Sequence changes in a nanobody modelled against a helical face of spermatogenesis-associated protein 4

Arg67 is the most distinctive residue of this site. It lies on a helical face of spermatogenesis-associated protein 4, the target, close to a second arginine, Arg71, with Arg78 further along. Around this positive charge are small and polar residues (Ser63, Thr66, Gln70) and a few greasy ones (Trp62, Ile64, Ile81). A binder therefore has to satisfy charge and cover hydrophobic surface within a small area.

Target sequence: MLPREVLKWLQSLDLSLPIRNTRRDFSNGYLIAEIFSWYYPKEIQMHSFDNGTSIETKTGNWSIITRFFQRQEFVIPREEIEGTIHCKPAAAQLLVQRIYAILTNRK

The binder is a nanobody, a single antibody domain that meets its target mainly through three loops, CDR1 to CDR3. Residues are numbered sequentially along each chain.

Starting nanobody: QVQLVESGGGLVQSGDSLRLSCTASGRTSGIGFMGWYRQAPGKRRELVADITSQGVIDYADSVKGRFTISRDNTKDTVYLQMNSLKPEDTAVYYCNAFDLSTMEKYWGKGTQVTVSS

Predicted complex (target, then binder):
Amino acid sequence: MLPREVLKWLQSLDLSLPIRNTRRDFSNGYLIAEIFSWYYPKEIQMHSFDNGTSIETKTGNWSIITRFFQRQEFVIPREEIEGTIHCKPAAAQLLVQRIYAILTNRK
Amino acid sequence: QVQLVESGGGLVQSGDSLRLSCTASGRTSGIGFMGWYRQAPGKRRELVADITSQGVIDYADSVKGRFTISRDNTKDTVYLQMNSLKPEDTAVYYCNAFDLSTMEKYWGKGTQVTVSS
Repeated sequence: MLPREVLKWLQSLDLSLPIRNTRRDFSNGYLIAEIFSWYYPKEIQMHSFDNGTSIETKTGNWSIITRFFQRQEFVIPREEIEGTIHCKPAAAQLLVQRIYAILTNRK
Repeated sequence: QVQLVESGGGLVQSGDSLRLSCTASGRTSGIGFMGWYRQAPGKRRELVADITSQGVIDYADSVKGRFTISRDNTKDTVYLQMNSLKPEDTAVYYCNAFDLSTMEKYWGKGTQVTVSS
């Protein structure tokens, strides 16, 4: 369960898909990419991403995302990224909260 | 656990072409993207181009239109075709790979490219 302030922030971005189950809905990276496309439209362009469930889709999406994270020098624990990809409990919730803090300058 | 071997560097004249290759070996199944960085004397290492396992490519602005990266997934090999070379392209070119499953980067030893005017 995401904090209410994070949910309001996500709603403000007018994302293309509803968030019903945080663990599953962020697993393929599509919504993560969409969040960053609002803040970095030159670096993250949604035509490069696919909203599918196959391992090939997840790998492709997350390769672009992690490449972007490295170029921006975002400090994100690898277990949050790895855990989100593999649908581990709480990983996506922690990752999205960290992204919220990064993108809104909250600590 | 991943070794990267570059080849194809050399000394050429301005306007010439070169093709670099880099082959990955070892535990390569987790590699999410591979690419090329370069470092000129006295400068920081900079991205030239990279390509994901699904073929999504990115180029530095300074090489866009002149360089082409491609990948052969059956050989775990990436290529950098460098056309219309300029003296400012002179650098050591390093192959890079990122393993998505371990979140680790790997670097090759580098190959020298020298472009004379």

In the starting model, Asp50 and Asp58 of CDR2 formed salt bridges with the target's arginines, Asp50 with Arg67 and Arg71 and Asp58 with Arg71. Phe33 of CDR1 covered Ser63 and Arg67, while Leu100 and Met103 of CDR3 reached the greasier patches. Structures and outcomes alike were computed from models of the complex; nothing was measured. Each mutation was made on the best design so far, the baseline, and was kept only if it ranked better.

The first variant changed phenylalanine 33 to glutamate. The phenylalanine, in CDR1, lay against the target's Ser63 and Arg67. The glutamate ranked worse, and the baseline stayed as it was. The model no longer settled on a trustworthy arrangement, so no new contacts could be read. Glutamate might have been expected to pair with Arg67, but the likelier lesson is that this position needed a hydrophobic surface more than another negative charge.

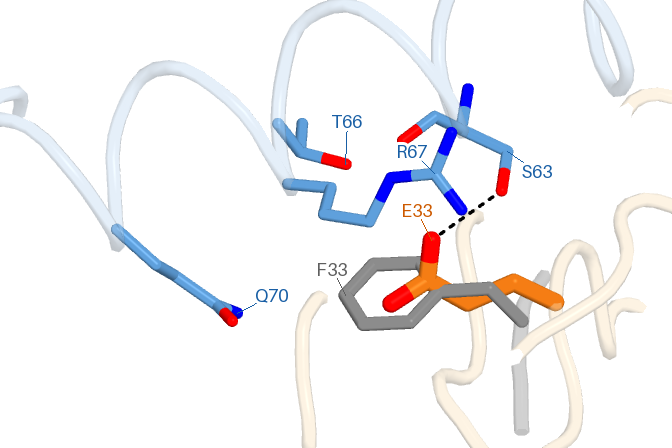
Phenylalanine 33 to glutamate, with the old side chain in gray, the new one in orange, and the target's Ser63, Thr66, Arg67 and Gln70 in blue. Here and below, any dashes link polar atoms that lie close in one sampled model; the text goes by what most predictions agree on, which may be fewer bonds.

Next came valine 56 to aspartate, in CDR2. The valine side chain rested on the target's Ile64, while its backbone hydrogen-bonded to Arg67. This mutation was disfavored by the calculation and was not kept. The placement of the nanobody became unreliable, which fits the cost of setting a charged side chain against an isoleucine.

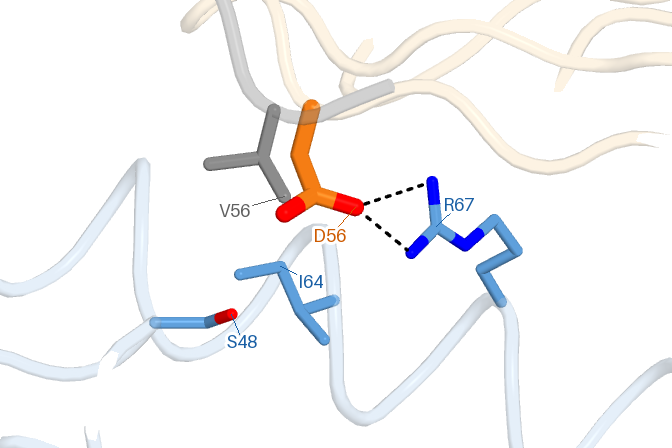
Valine 56 to aspartate, shown with the target's Ser48, Ile64 and Arg67.

In CDR3, leucine 100 was changed to threonine. The leucine had touched Thr59, Trp62 and Thr66 of the target. Computed binding was essentially unchanged, and the leucine was retained in the baseline. Threonine kept only the contact with Trp62, but the binder's Met103 now reached Thr66. That compensation may be why the smaller, more polar side chain cost so little.

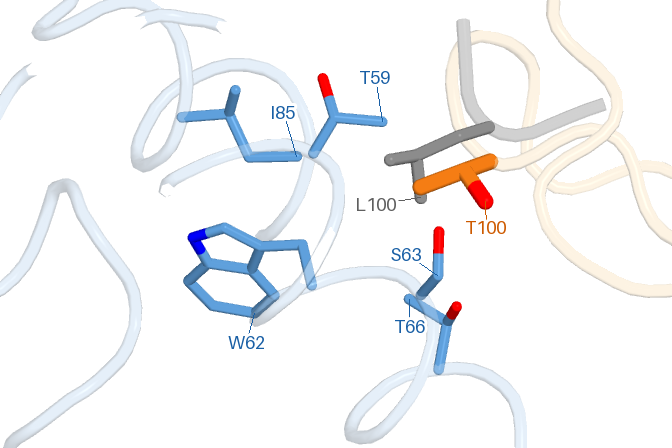
Leucine 100 to threonine, shown with the target's Thr59, Trp62, Ser63, Thr66 and Ile85.

Phenylalanine 98 to isoleucine followed, also in CDR3. The aromatic ring had lain against the target's Gln70. The isoleucine variant ranked lower, so phenylalanine stayed. Its binding arrangement could not be predicted with confidence. Isoleucine is hydrophobic too, so greasiness alone was apparently not enough; the flat aromatic ring probably mattered.

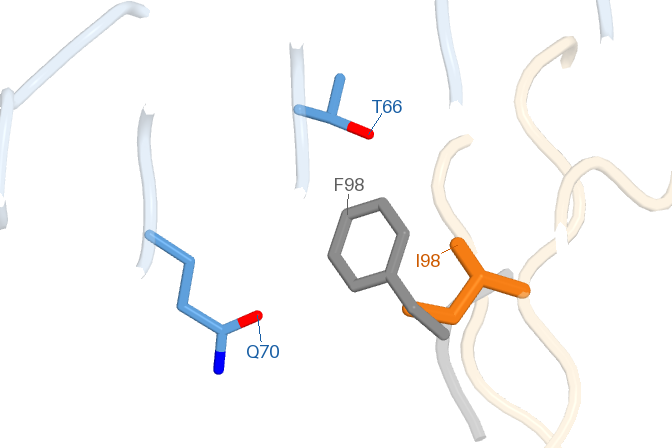
Phenylalanine 98 to isoleucine, shown with the target's Thr66 and Gln70.

Position 33 was then revisited with phenylalanine 33 to tryptophan. The phenylalanine still covered Ser63 and Arg67. This mutation was favored by the calculation, and tryptophan entered the baseline. The new side chain kept both contacts, extended to Gln70 and hydrogen-bonded to Thr66. The binder's Tyr37 and Asn96 also gained hydrogen bonds to Gln70, while Phe98 gave up its contact there. A larger aromatic surface that can also hydrogen-bond plausibly suited this mixed patch.

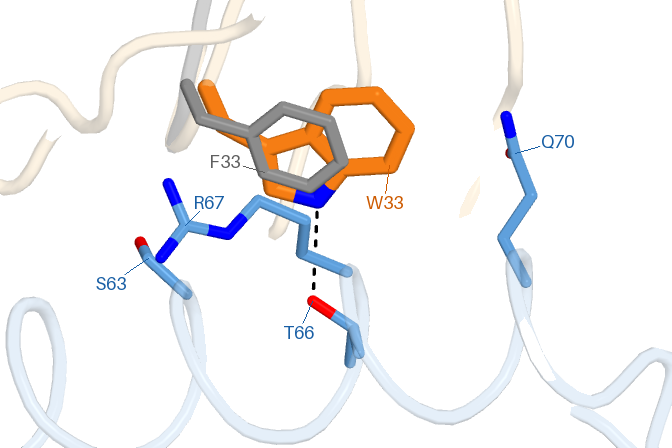
Phenylalanine 33 to tryptophan, shown with the target's Ser63, Thr66, Arg67 and Gln70.

On that baseline, aspartate 50 was changed to glutamate. This CDR2 aspartate bridged Arg67 and Arg71 and also lay against Arg67. The variant ranked far worse, and aspartate was kept. No dependable pose came out of the model. The charge is the same in both residues, so the extra length of glutamate is the likely problem.

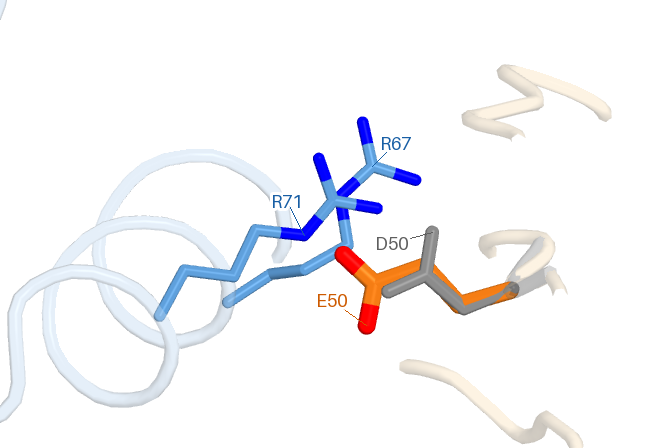
Aspartate 50 to glutamate, laid onto the earlier design's pose, with the target's Arg67 and Arg71.

Threonine 52 to valine tested a side chain of nearly the same size. The threonine, in CDR2, touched the target's Ser63 and Arg67. The change was expected to hurt binding, and the baseline did not move. Again the modelled complex was too uncertain to read. Valine replaces threonine's hydroxyl with a methyl group, so the loss of polarity beside a serine and an arginine may be responsible.

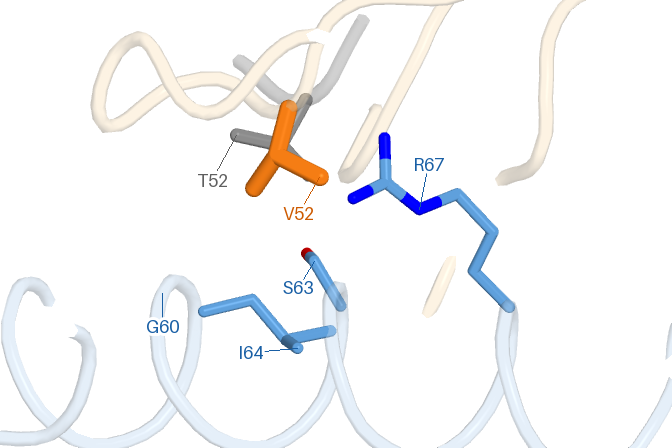
Threonine 52 to valine, shown with the target's Gly60, Ser63, Ile64 and Arg67.

Glutamine 54 to proline came next, at a CDR2 position where the glutamine lay over the target's Gly60. Proline ranked better and was carried forward. It held on to Gly60 and added Ile64, which Thr52 now touched as well. There were losses elsewhere: the backbone hydrogen bond from Gly32 to Ser63, the one from Tyr37 to Gln70, and the contact between Leu47 and Arg71. The gain may reflect a nonpolar side chain meeting Ile64, though the contact changes point both ways.

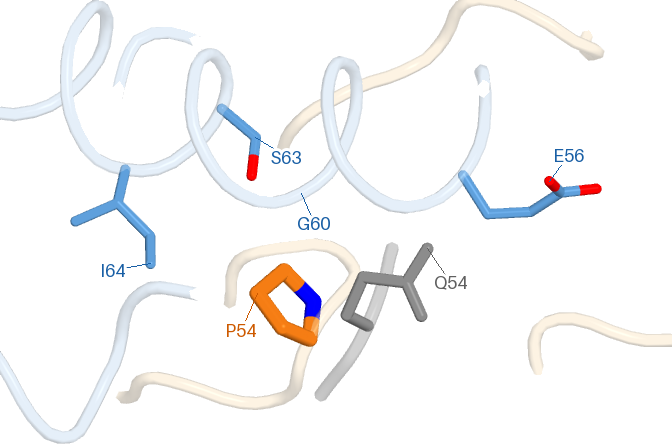
Glutamine 54 to proline, shown with the target's Glu56, Gly60, Ser63 and Ile64.

With proline 54 in place, threonine 52 to valine was tried again. The threonine now touched Ile64 as well as Ser63 and Arg67, which might seem to make valine more welcome. Computed binding went down sharply instead, and threonine stayed. The model gave no reliable placement. The repeat suggests that the hydroxyl was still worth having, even with an isoleucine nearby.

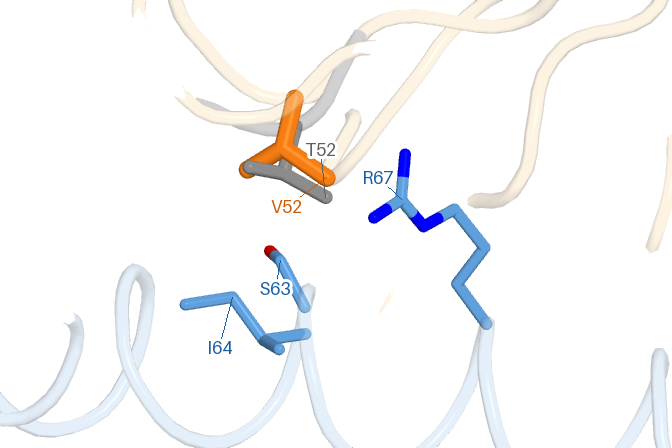
Threonine 52 to valine in the proline 54 background, shown with the target's Ser63, Ile64 and Arg67.

Tryptophan 33 to glutamine then put a polar side chain at the CDR1 position. The tryptophan had been covering Ser63, Arg67 and Gln70. Glutamine was strongly disfavored, and the baseline kept its tryptophan. This time the contacts were readable: glutamine hydrogen-bonded to Thr66 and to the backbone of Ser63, but it no longer covered Arg67 or Gln70, and the binder's Lys105 lost a hydrogen bond to Gln70. The new hydrogen bonds evidently did not make up for the lost surface.

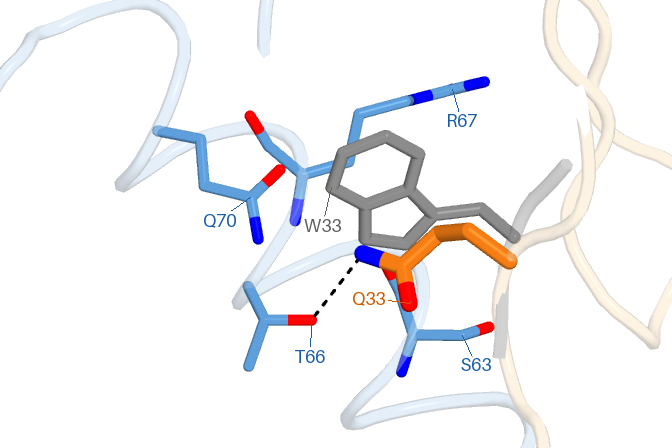
Tryptophan 33 to glutamine, shown with the target's Ser63, Thr66, Arg67 and Gln70.

Aspartate 50 to glutamate was also repeated on the newer baseline, where the aspartate bridged Arg67 and Arg71. Glutamate ranked worse once more and was set aside. It held Arg67 but let go of Arg71. Asp58 picked up a salt bridge with Arg67, while Val56 lost its backbone hydrogen bond to that arginine and Phe98 lost its contact with Thr66. Keeping the charge while losing one of two arginine partners is a reasonable explanation.

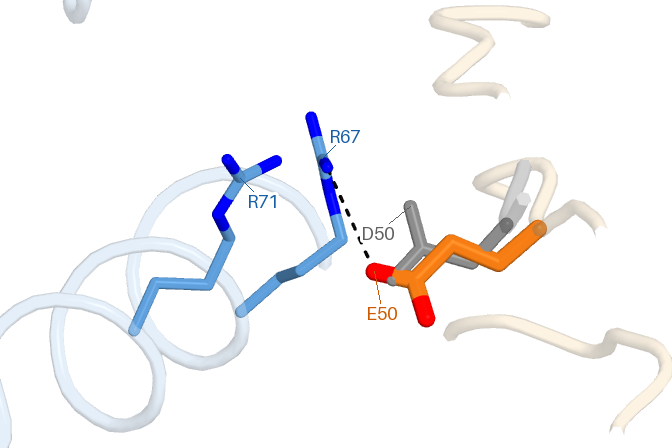
Aspartate 50 to glutamate in the proline 54 background, shown with the target's Arg67 and Arg71.

The same position was then given an aromatic residue, aspartate 50 to tyrosine. The aspartate's salt bridges to Arg67 and Arg71 were again what was at stake. Tyrosine ranked far lower, leaving the baseline unchanged, and the predicted complex lost its definition. Tyrosine is bulky and carries no negative charge, so it could not replace those salt bridges.

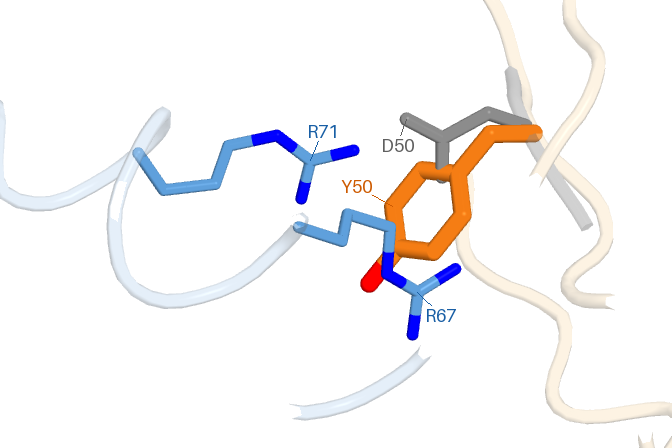
Aspartate 50 to tyrosine, laid onto the earlier design's pose, with the target's Arg67 and Arg71.

Proline 54 to phenylalanine asked whether more hydrophobic surface would serve the CDR2 position that touched Gly60 and Ile64. The calculation put this variant far below the baseline, which kept its proline. No arrangement was predicted with confidence. Phenylalanine is much larger than proline, and its bulk was probably hard to accommodate here.

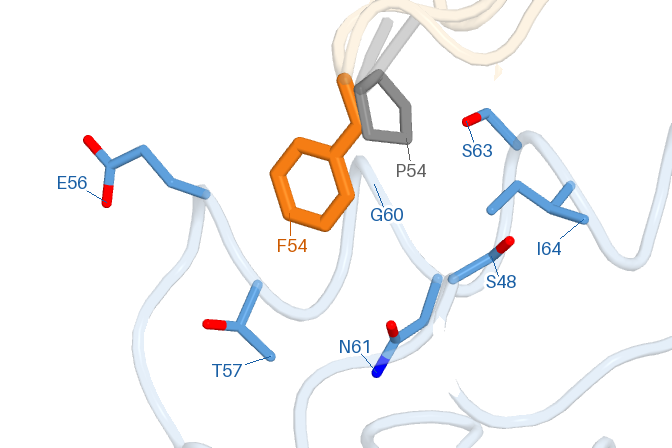
Proline 54 to phenylalanine, shown with the target's Ser48, Glu56, Thr57, Gly60, Asn61, Ser63 and Ile64.

Threonine 102 to aspartate moved attention to CDR3. The threonine's only listed contact was a hydrogen bond from its backbone to the target's Arg78. Aspartate ranked higher and joined the baseline. The backbone hydrogen bond was unchanged, and the new side chain made no listed contact, so the contacts do not explain the gain. A general attraction between its negative charge and the arginine-rich surface is possible, but unproven.

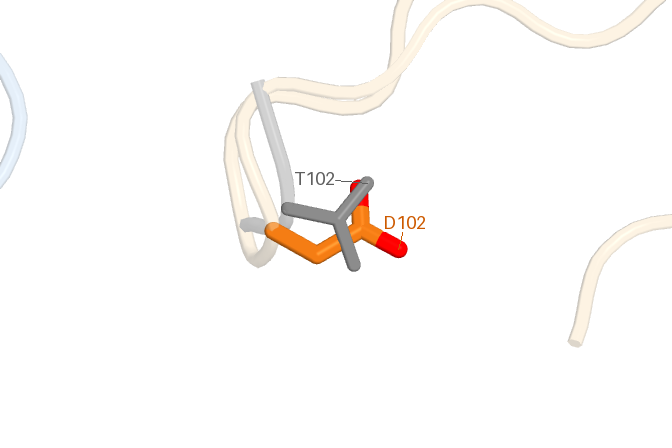
Threonine 102 to aspartate, where no target residue is close enough to be drawn.

Tryptophan 33 to leucine returned to CDR1, where the tryptophan still covered Ser63, Arg67 and Gln70. Leucine was favored over tryptophan and replaced it in the baseline. Its own contact shrank to Arg67 alone, though Gly32 regained a backbone hydrogen bond to Ser63. Thr52 lost its contact with Arg67, Asp58 its packing against Arg71, and Leu100 its contact with Thr59. With more contacts lost than gained, the list does not account for the improvement.

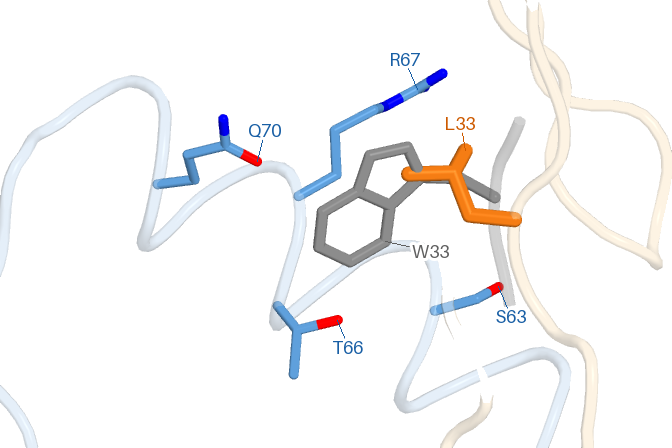
Tryptophan 33 to leucine, shown with the target's Ser63, Thr66, Arg67 and Gln70.

Serine 53 to asparagine altered a CDR2 residue at the edge of the interface, only grazing Thr59, Gly60 and Ser63. The variant ranked far worse, and serine was kept. Asparagine grazed the same three residues, while Thr52 regained Arg67 and Leu100 regained Thr59. Nothing in these contacts explains so large a drop.

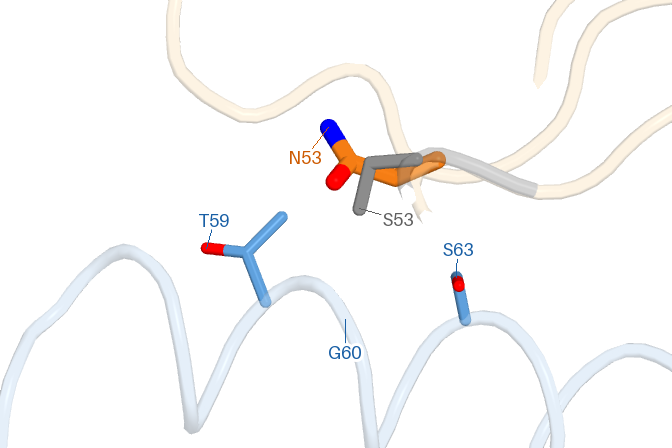
Serine 53 to asparagine, shown with the target's Thr59, Gly60 and Ser63.

The best design overall was therefore the baseline carrying leucine 33, proline 54 and aspartate 102, which ranked far better than the starting nanobody in a confidently predicted complex.

Final nanobody: QVQLVESGGGLVQSGDSLRLSCTASGRTSGIGLMGWYRQAPGKRRELVADITSPGVIDYADSVKGRFTISRDNTKDTVYLQMNSLKPEDTAVYYCNAFDLSDMEKYWGKGTQVTVSS

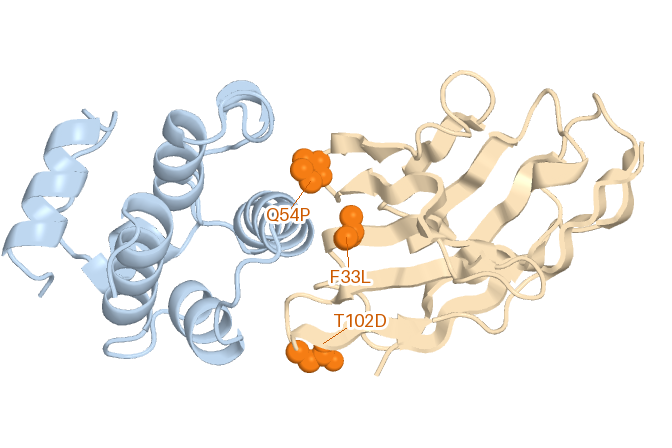
The whole final complex, with the target in pale blue, the nanobody in pale orange, and the side chains that differ from the start as orange spheres.

What the predictions favor against this target is a few well-placed negative charges surrounded by compact, mostly nonpolar contacts. Position 50 needs a short acid: aspartate bridges Arg67 and Arg71, and neither glutamate nor tyrosine matched it. Asp58, never varied, supports it through Arg71. Position 33 wants a hydrophobic side chain. Tryptophan ranked above phenylalanine and leucine above tryptophan, though on different baselines, while glutamate and glutamine both ranked lower.

Further along CDR2, threonine is preferred to valine at position 52 and serine to asparagine at 53. Compact proline suits position 54 better than glutamine or bulky phenylalanine, and valine belongs at 56, against Ile64. In CDR3, phenylalanine is preferred to isoleucine at position 98, position 100 tolerates leucine or threonine, and aspartate helps at 102 for reasons the contacts leave open. The main thing to avoid is assuming that any acid will help near these arginines: at positions 33 and 56, a negative charge was predicted to weaken binding.